Side-chain replacements in a minibinder against SsrA-binding protein

A binder to this site on SsrA-binding protein from Verrucomicrobiales must cover aromatic side chains and exposed loop backbone while accommodating both acidic and basic neighbors. None of the binders described here has been made or assayed, so all structures and effects on binding are predictions.

Target sequence: MSDEISKNRKARHEYHILETYEAGMELKGTEVKSIRAGKVNIADSFARVEKGQLFLYGCDIQPWETAGSWFQHQSRRPRRLLVHKSEILKLDLQTSQKGCTLVCLRMYWHNRKVKVEIGVAKGKTHTDKRHALKDQVEKREAQREMSRFNKGR

Starting binder, 69 residues: GEEEEEEERLRFLIYFLIRLIARVIRVMEEARRGDDEEARRALFRLDNLFMHIYFLIKDIIEVLRRMRQ

Here is the predicted structure of the unmutated complex.
């Protein structure tokens, strides 16, 4: 059986992934049941350091049907990620000082616990003239989307 | 220099913001064409995307404030 629960395929194509960190996830029992049933979506999730803790936002875990209504979890509540304190400090610096964003690359089982792989994502730069054309194509695609929305171009 | 580093940080944050806005547009178009269930999923996706955009805008404002010092 595969240990993979969910994978964010778009992230590695859209960004430069500089580093990855494995994190545990603080979950309610009903959430673990939903994840075991495959009722999870990480596609638009991201992580941030807030007040010295790491949180995963936008991770959709559907309610478990057999639980009572007031025991139901909020499907998209922020969830605390469990990493070493030194890793939290490093991630905080990377997001606050280097302009990186934290993305969830995949979710998987390890020793019957849910783990996530958090990637430190960096945007593309125009620092290498040999690759400027490739970067311009990607930039034009993003600008075309914005122009279509803002100016009708 | 420190000013050049802040400009590079700003460029990366704007890059992420533009990519997320493009995704918002695509999700909205899918929702308009989809059935009721697809429209409900789009609302969850848009909420996540707007939350991410909110944090990016806060980060951009902070960089701009530092650059004015």
């Amino acid at each position: 059986m595969s240990d993979e629960i969910s994978k964010n395929r778009k992230a590695r194509h859209e960004y430069h992934i500089l580093e990855t960190y494995e994190a545990g996830m603080e979950l309610k029992g009903t959430e673990v049941k939903s994840i075991r049933a495959g009722k999870v979506n990480i596609a638009d999730s991201f992580a941030r350091v807030e007040k010295g803790q790491l949180f995963l936002y936008g991770c959709d875990i559907q309610p478990w049907e057999t639980a009572g209504s007031w025991f139901q979890h909020q499907s998209r509540r922020p969830r605390r990620l469990l990493v070493h304190k030194s890793e939290i400090l490093k991630l905080d610096l990377q997001t606050s000082q280097k302009g990186c964003t934290l993305v969830c690359l995949r979710m998987y089982w390890h020793n019957r616990k849910v783990k996530v792989e958090i990637g430190v994502a960096k945007g593309k730069t125009h620092t290498d003239k040999r690759h400027a054309l490739k970067d311009q194509v990607e930039k034009r695609e993003a600008q075309r989307e914005m122009s279509r929305f803002n100016k009708g171009r | 220099g420190e000013e050049e580093e802040e400009e590079e940080r700003l460029r990366f944050l704007i890059y992420f913001l533009i990519r997320l806005i493009a995704r918002v547009i695509r999700v909205m178009e899918e929702a308009r064409r989809g059935d009721d269930e697809e429209a409900r999923r789009a609302l969850f996706r848009l909420d996540n995307l707007f939350m991410h955009i909110y944090f990016l805008i806060k980060d951009i404002i902070e960089v701009l404030r530092r650059m004015r010092q």

Binder helix 1 lies against target Glu14, Tyr15 and the loops around Gly99 and Gly123, while helix 2 crosses target Asp44, Phe46, Arg48 and Arg76. Each variant is built on and compared with the template, the best design so far.

In R9N/R45K, the replaced Arg9 lies along target Gln97 to Gly99, hydrogen bonding to the Gln97 backbone, and Arg45 pairs with target Asp44. The variant ranks lower. It cannot be placed reliably on the target, and either replacement could be responsible.

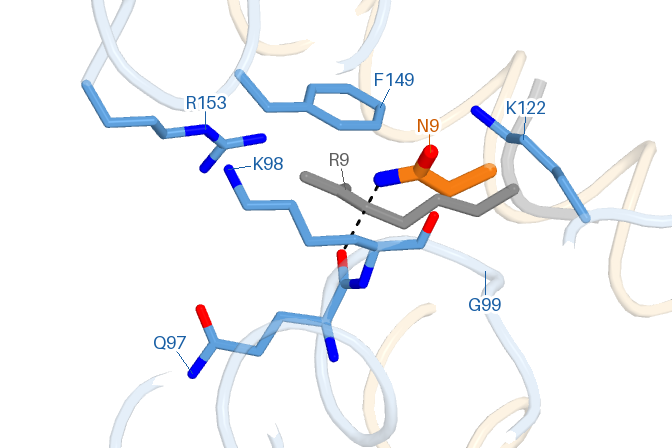
R9N near target Gln97, Lys98 and Gly99, with the old side chain gray, the new one orange and target residues blue. These views use one predicted model apiece and draw its polar contacts as dashes; the description keeps to bonds found in a majority of the models.

D47Y/L56I changes helix 2, where Asp47 forms a salt bridge with target Arg76 and Leu56 has no lasting target contact. It ranks higher and becomes the template. The new Tyr47 only grazes target Arg76, as Ile56 does target Thr101. The salt bridge appears dispensable, but these light contacts do not explain the gain.

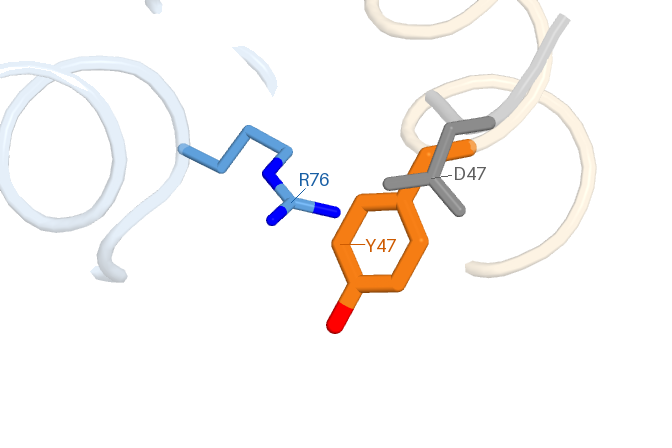
D47Y beside target Arg76.

Y47F/F55M removes the hydroxyl of that tyrosine and replaces binder Phe55, which rests on target Phe46, Arg48, Glu50 and Tyr57. This pair ranks lower. Phe47 loses touch with the target, and Met55 retains only target Phe46 and Arg48, suggesting that a ring covers this patch better, although either loss may matter.

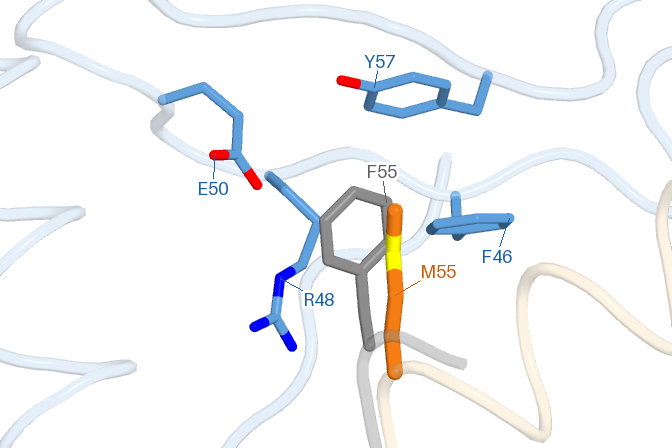
F55M with target Phe46, Arg48, Glu50 and Tyr57.

R11N/Y15M alters helix 1. Binder Arg11 has no regular target partner, whereas binder Tyr15 hydrogen bonds to the target's Glu14 backbone and lies against its Tyr15, Gly123 and Lys124. The result ranks far lower, with no dependable binding geometry. Methionine lacks both ring and hydroxyl, a plausible cause that cannot be separated from R11N.

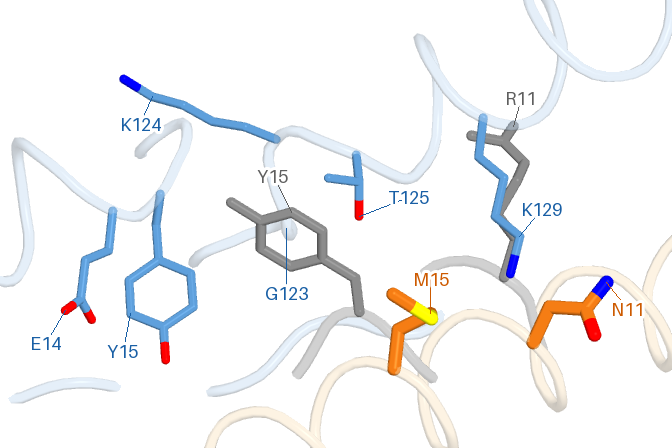
Y15M and R11N with target Glu14, Tyr15, Gly123 and Lys124.

R23E/M51K replaces Arg23, which pairs with target Asp44 near the like-charged Lys10, and Met51, which covers target Phe46 and Tyr57. It ranks far lower, and its placement is uncertain. An acid facing Asp44 and a charge against the aromatic patch could each be costly.

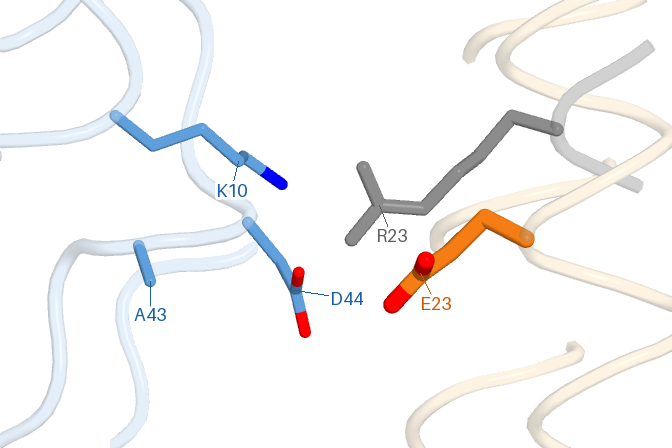
R23E near target Lys10, Ala43 and Asp44.

Y47E puts an acid where binder Tyr47 brushes target Arg76. The variant ranks lower, even though Glu47 forms a salt bridge with that arginine. Tyrosine is thus preferred, perhaps because an exposed ion pair gains little over leaving both charges in water.

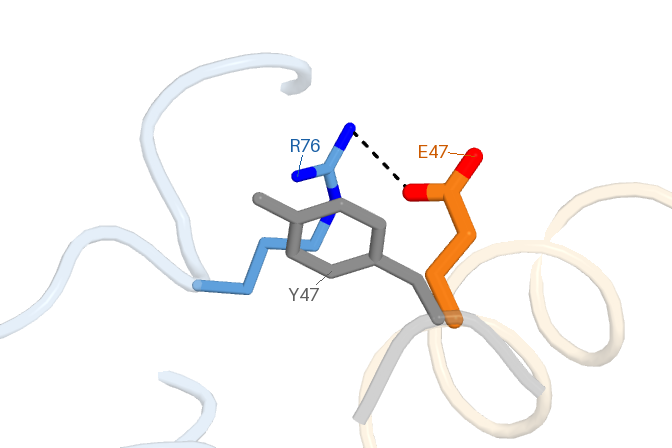
Y47E beside target Arg76.

In F16L/R23A, binder Phe16 is nested among target Tyr15, Cys100, Thr101 and Ala121 to Gly123, and binder Arg23 pairs with target Asp44. Shortening both ranks far lower and leaves no trustworthy model of the complex. Leucine may underfill the aromatic site, and alanine cannot keep the salt bridge.

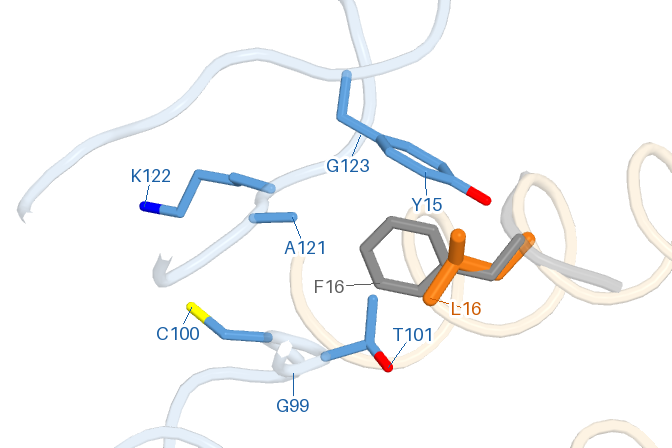
F16L, superimposed on the template's pose, among target Tyr15, Cys100, Thr101 and Ala121 to Gly123.

R45Q removes the charge with which binder Arg45 engages target Asp44. It ranks lower. Gln45 scarcely reaches the aspartate, which suggests that the salt bridge is useful in this template.

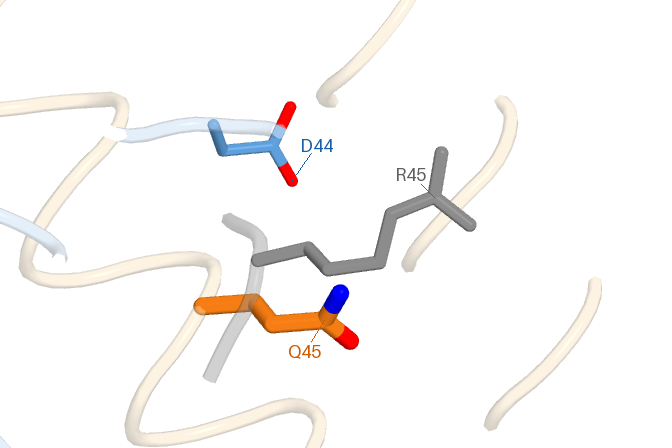
R45Q beside target Asp44.

Y15E/F55T replaces two binder rings, Tyr15 at the target's Glu14 backbone and Phe55 on the patch around target Phe46. The combination ranks far lower. No clear docking arrangement emerges, plausibly because both helices lose broad packing surfaces at once.

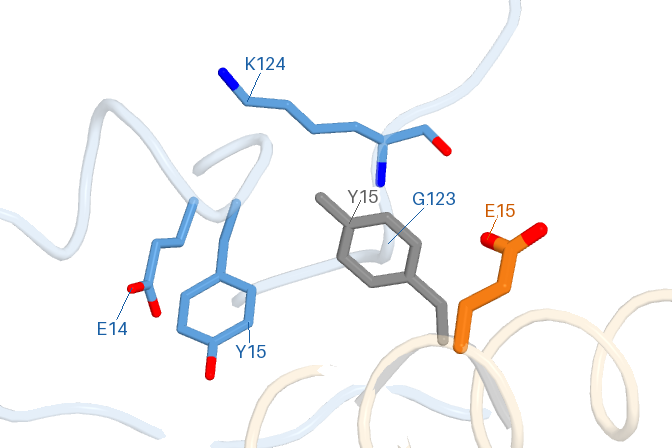
Y15E, superimposed on the template's pose, with target Glu14, Tyr15, Gly123 and Lys124.

L49S places a small polar group where binder Leu49 leans on target Asp44. This ranks lower. Ser49 makes no persistent target contact, while binder Arg23 now packs against the aspartate. Nonpolar bulk at position 49 probably helps fill the interface.

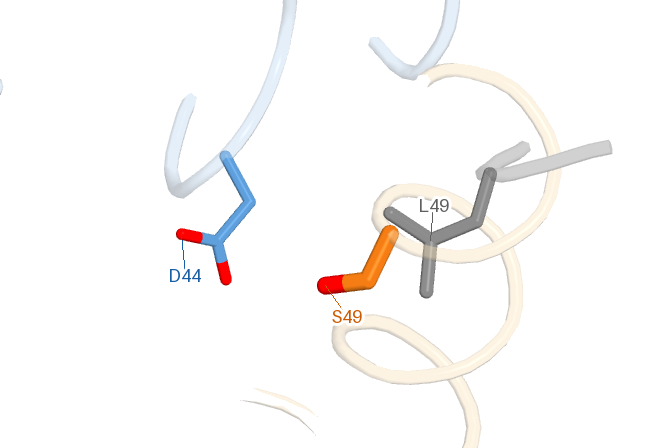
L49S beside target Asp44.

F44T/H52F replaces binder Phe44, which lies on target Arg76, and His52, which touches target Phe46 and hydrogen bonds to Thr101. The variant ranks far lower and cannot be positioned with confidence. Phenylalanine cannot supply the histidine's hydrogen bond, though threonine, a poor helix former, may also contribute.

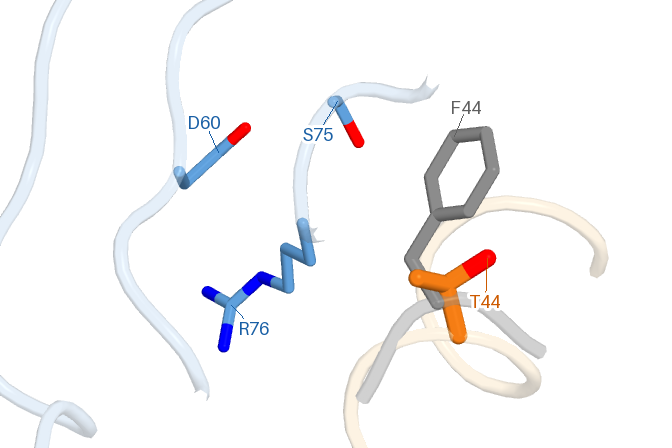
F44T near target Asp60, Ser75 and Arg76.

V27L enlarges a helix 1 residue that has no stable contact with the target. It ranks far lower. Leu27 has none either, so the contacts offer no explanation; disturbed packing within the binder is one possibility.

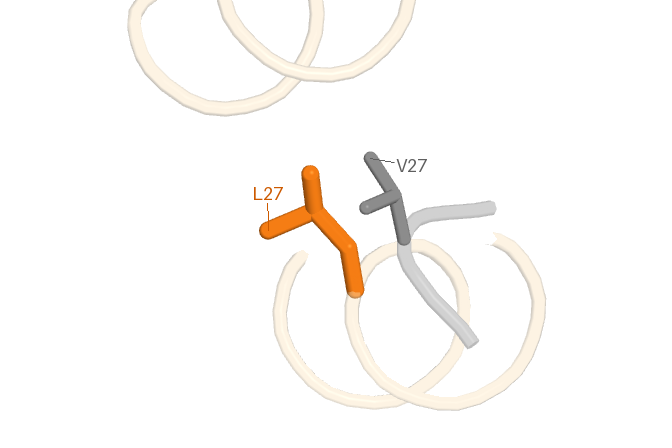
V27L, with no target residue near enough to draw.

R23Y/N48H puts rings in place of Arg23, the partner of target Asp44, and Asn48, which sits against target Gly58. The pair ranks far lower, with its binding mode unresolved. Loss of the salt bridge and crowding at the glycine are both credible causes.

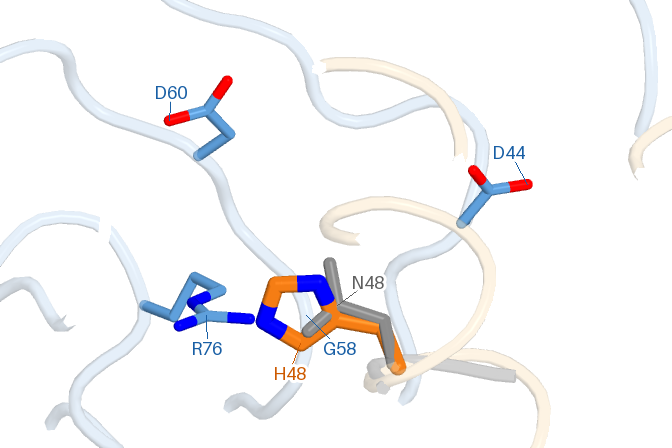
N48H near target Asp44, Gly58, Asp60 and Arg76.

R9Y/F16Q changes binder Arg9, along target Gln97 to Gly99, and Phe16, between target Tyr15 and the neighboring loops. It ranks far lower, and no reliable complex results. A polar amide probably substitutes poorly for the enclosed ring, but its effect is not isolated.

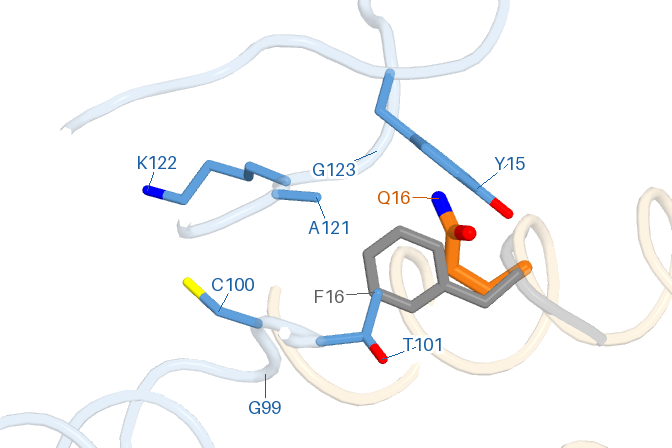
F16Q, superimposed on the template's pose, among target Tyr15, Cys100, Thr101 and Gly123.

R9A/F44R trims Arg9, removing its hydrogen bond to target Gln97, and replaces the Phe44 ring on target Arg76. This variant ranks higher, and both replacements are carried forward. Ala9 touches target Lys98, Arg44 lies against target Arg76 despite their like charges, and binder Arg66 gains a hydrogen bond to the target's Ser96 backbone. Alanine may leave room for that approach, although neither replacement can be credited alone.

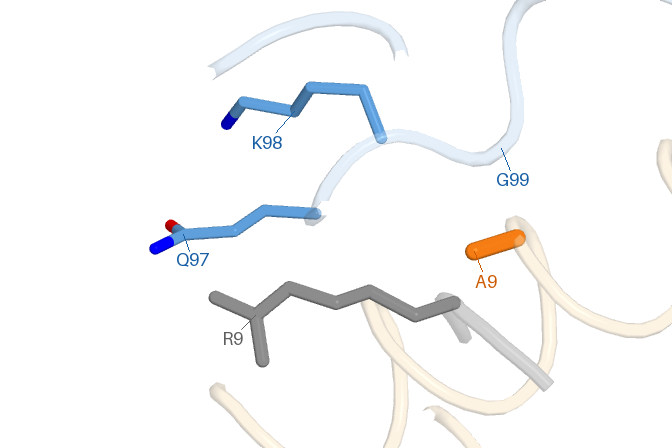
R9A with target Gln97, Lys98 and Gly99.

E5Q/R23H replaces Glu5, which skims target Lys98, and Arg23, which now bridges target Glu14 and Asp44. It ranks far lower. Gln5 grazes target Gln97 and Lys98, and His23 hardly reaches target Glu14. Binder Phe12 also loses target Gly123, and binder Tyr15 loses target Glu14 and Tyr15, suggesting that the arginine's salt bridges help seat helix 1.

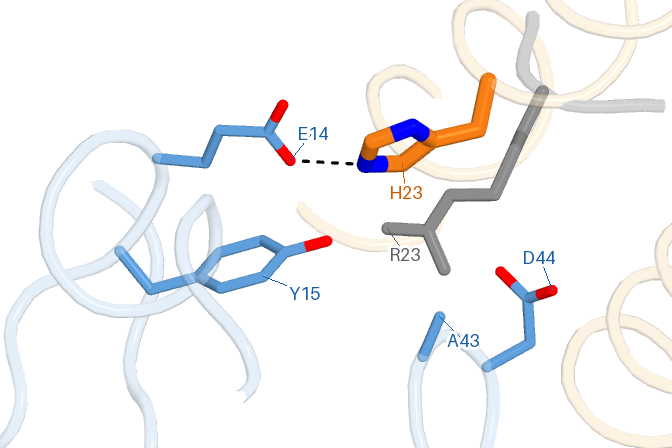
R23H with target Glu14, Tyr15, Ala43 and Asp44.

L49V shortens the binder leucine that rests on target Asp44. The variant ranks higher and becomes the template. Val49 keeps the same contact, so the reason is not evident, but alongside the serine result it suggests a preference for a compact nonpolar group.

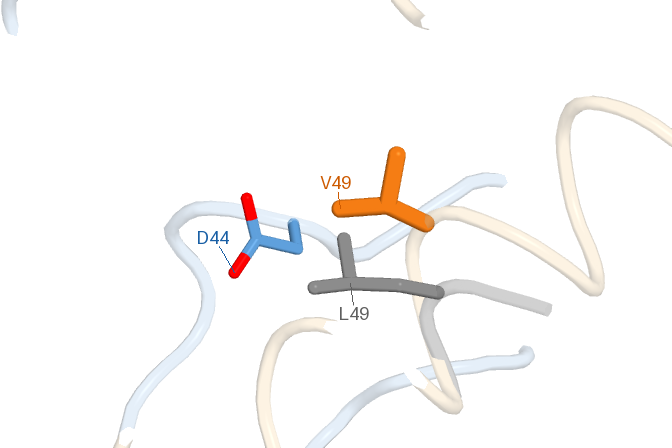
L49V beside target Asp44.

Y15E/M51R introduces charges at binder Tyr15, which spans target Glu14, Tyr15, Gly123 and Lys124, and Met51, on target Phe46 and Tyr57. It ranks far lower. The binder shifts, Glu15 merely brushes target Lys124, and binder Arg19 loses its salt bridge to target Glu14. Arg51 keeps both aromatic partners, making the missing tyrosine the likelier cause.

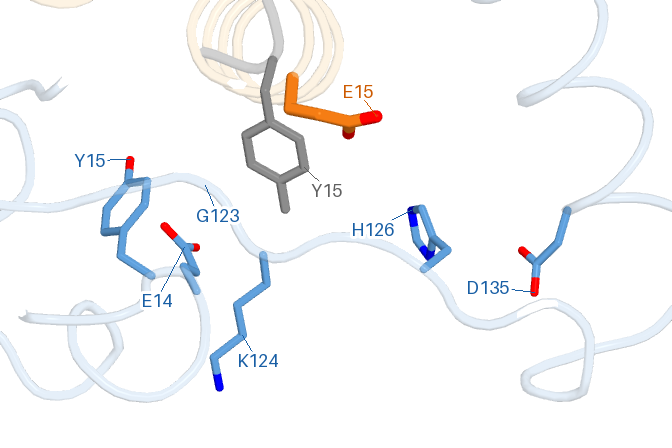
Y15E with target Glu14, Tyr15, Gly123 and Lys124.

R19V/R45Q replaces the arginines paired with target Glu14 and Asp44, respectively. It ranks about level with the template, which is retained. Val19 packs against target Glu14 and Tyr15, Gln45 hydrogen bonds to target Asp44, and binder Phe12 gains contact with target Thr125. Since R45Q alone ranks lower on an earlier template, these contacts may offset the lost salt bridges.

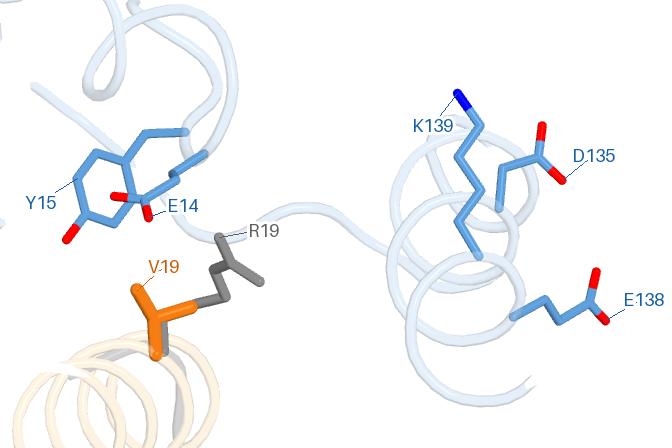
R19V near target Glu14 and Tyr15.

The best design carries R9A/F44R/D47Y/L49V/L56I. It ranks far higher than the starting binder, and its interface is predicted with confidence.

Final sequence: GEEEEEEEALRFLIYFLIRLIARVIRVMEEARRGDDEEARRALRRLYNVFMHIYFIIKDIIEVLRRMRQ

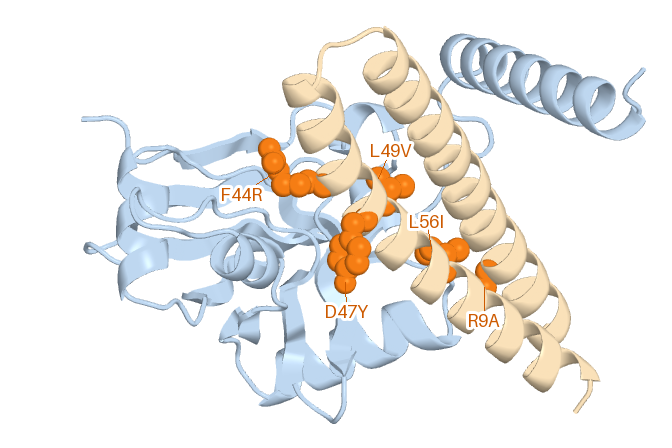
The final complex, with the target pale blue, the binder pale orange and side chains that differ from the start as orange spheres.

The predictions favor an aromatic face on binder helix 1, with Phe12, Tyr15 and Phe16 against the target's Gly123 loop and the tyrosine bonded to its Glu14 backbone. On helix 2 they favor Met51, His52 and Phe55 over target Phe46, with the histidine bonded to target Thr101 and Asn48 to target Gly58. Arginines at binder positions 23 and 45 suit the target's acids, while position 19 appears more tolerant. Much of this rests on paired replacements, and Phe12, like the salt bridge from binder Asp59 to target Arg48, is never varied.

Around that core, the predictions favor valine at binder position 49, tyrosine over an acid at 47, and Ala9 together with Arg44. They disfavor removing the central rings, changing Arg23, placing serine at 49 or enlarging Val27 to leucine, and an added salt bridge does not by itself improve predicted binding.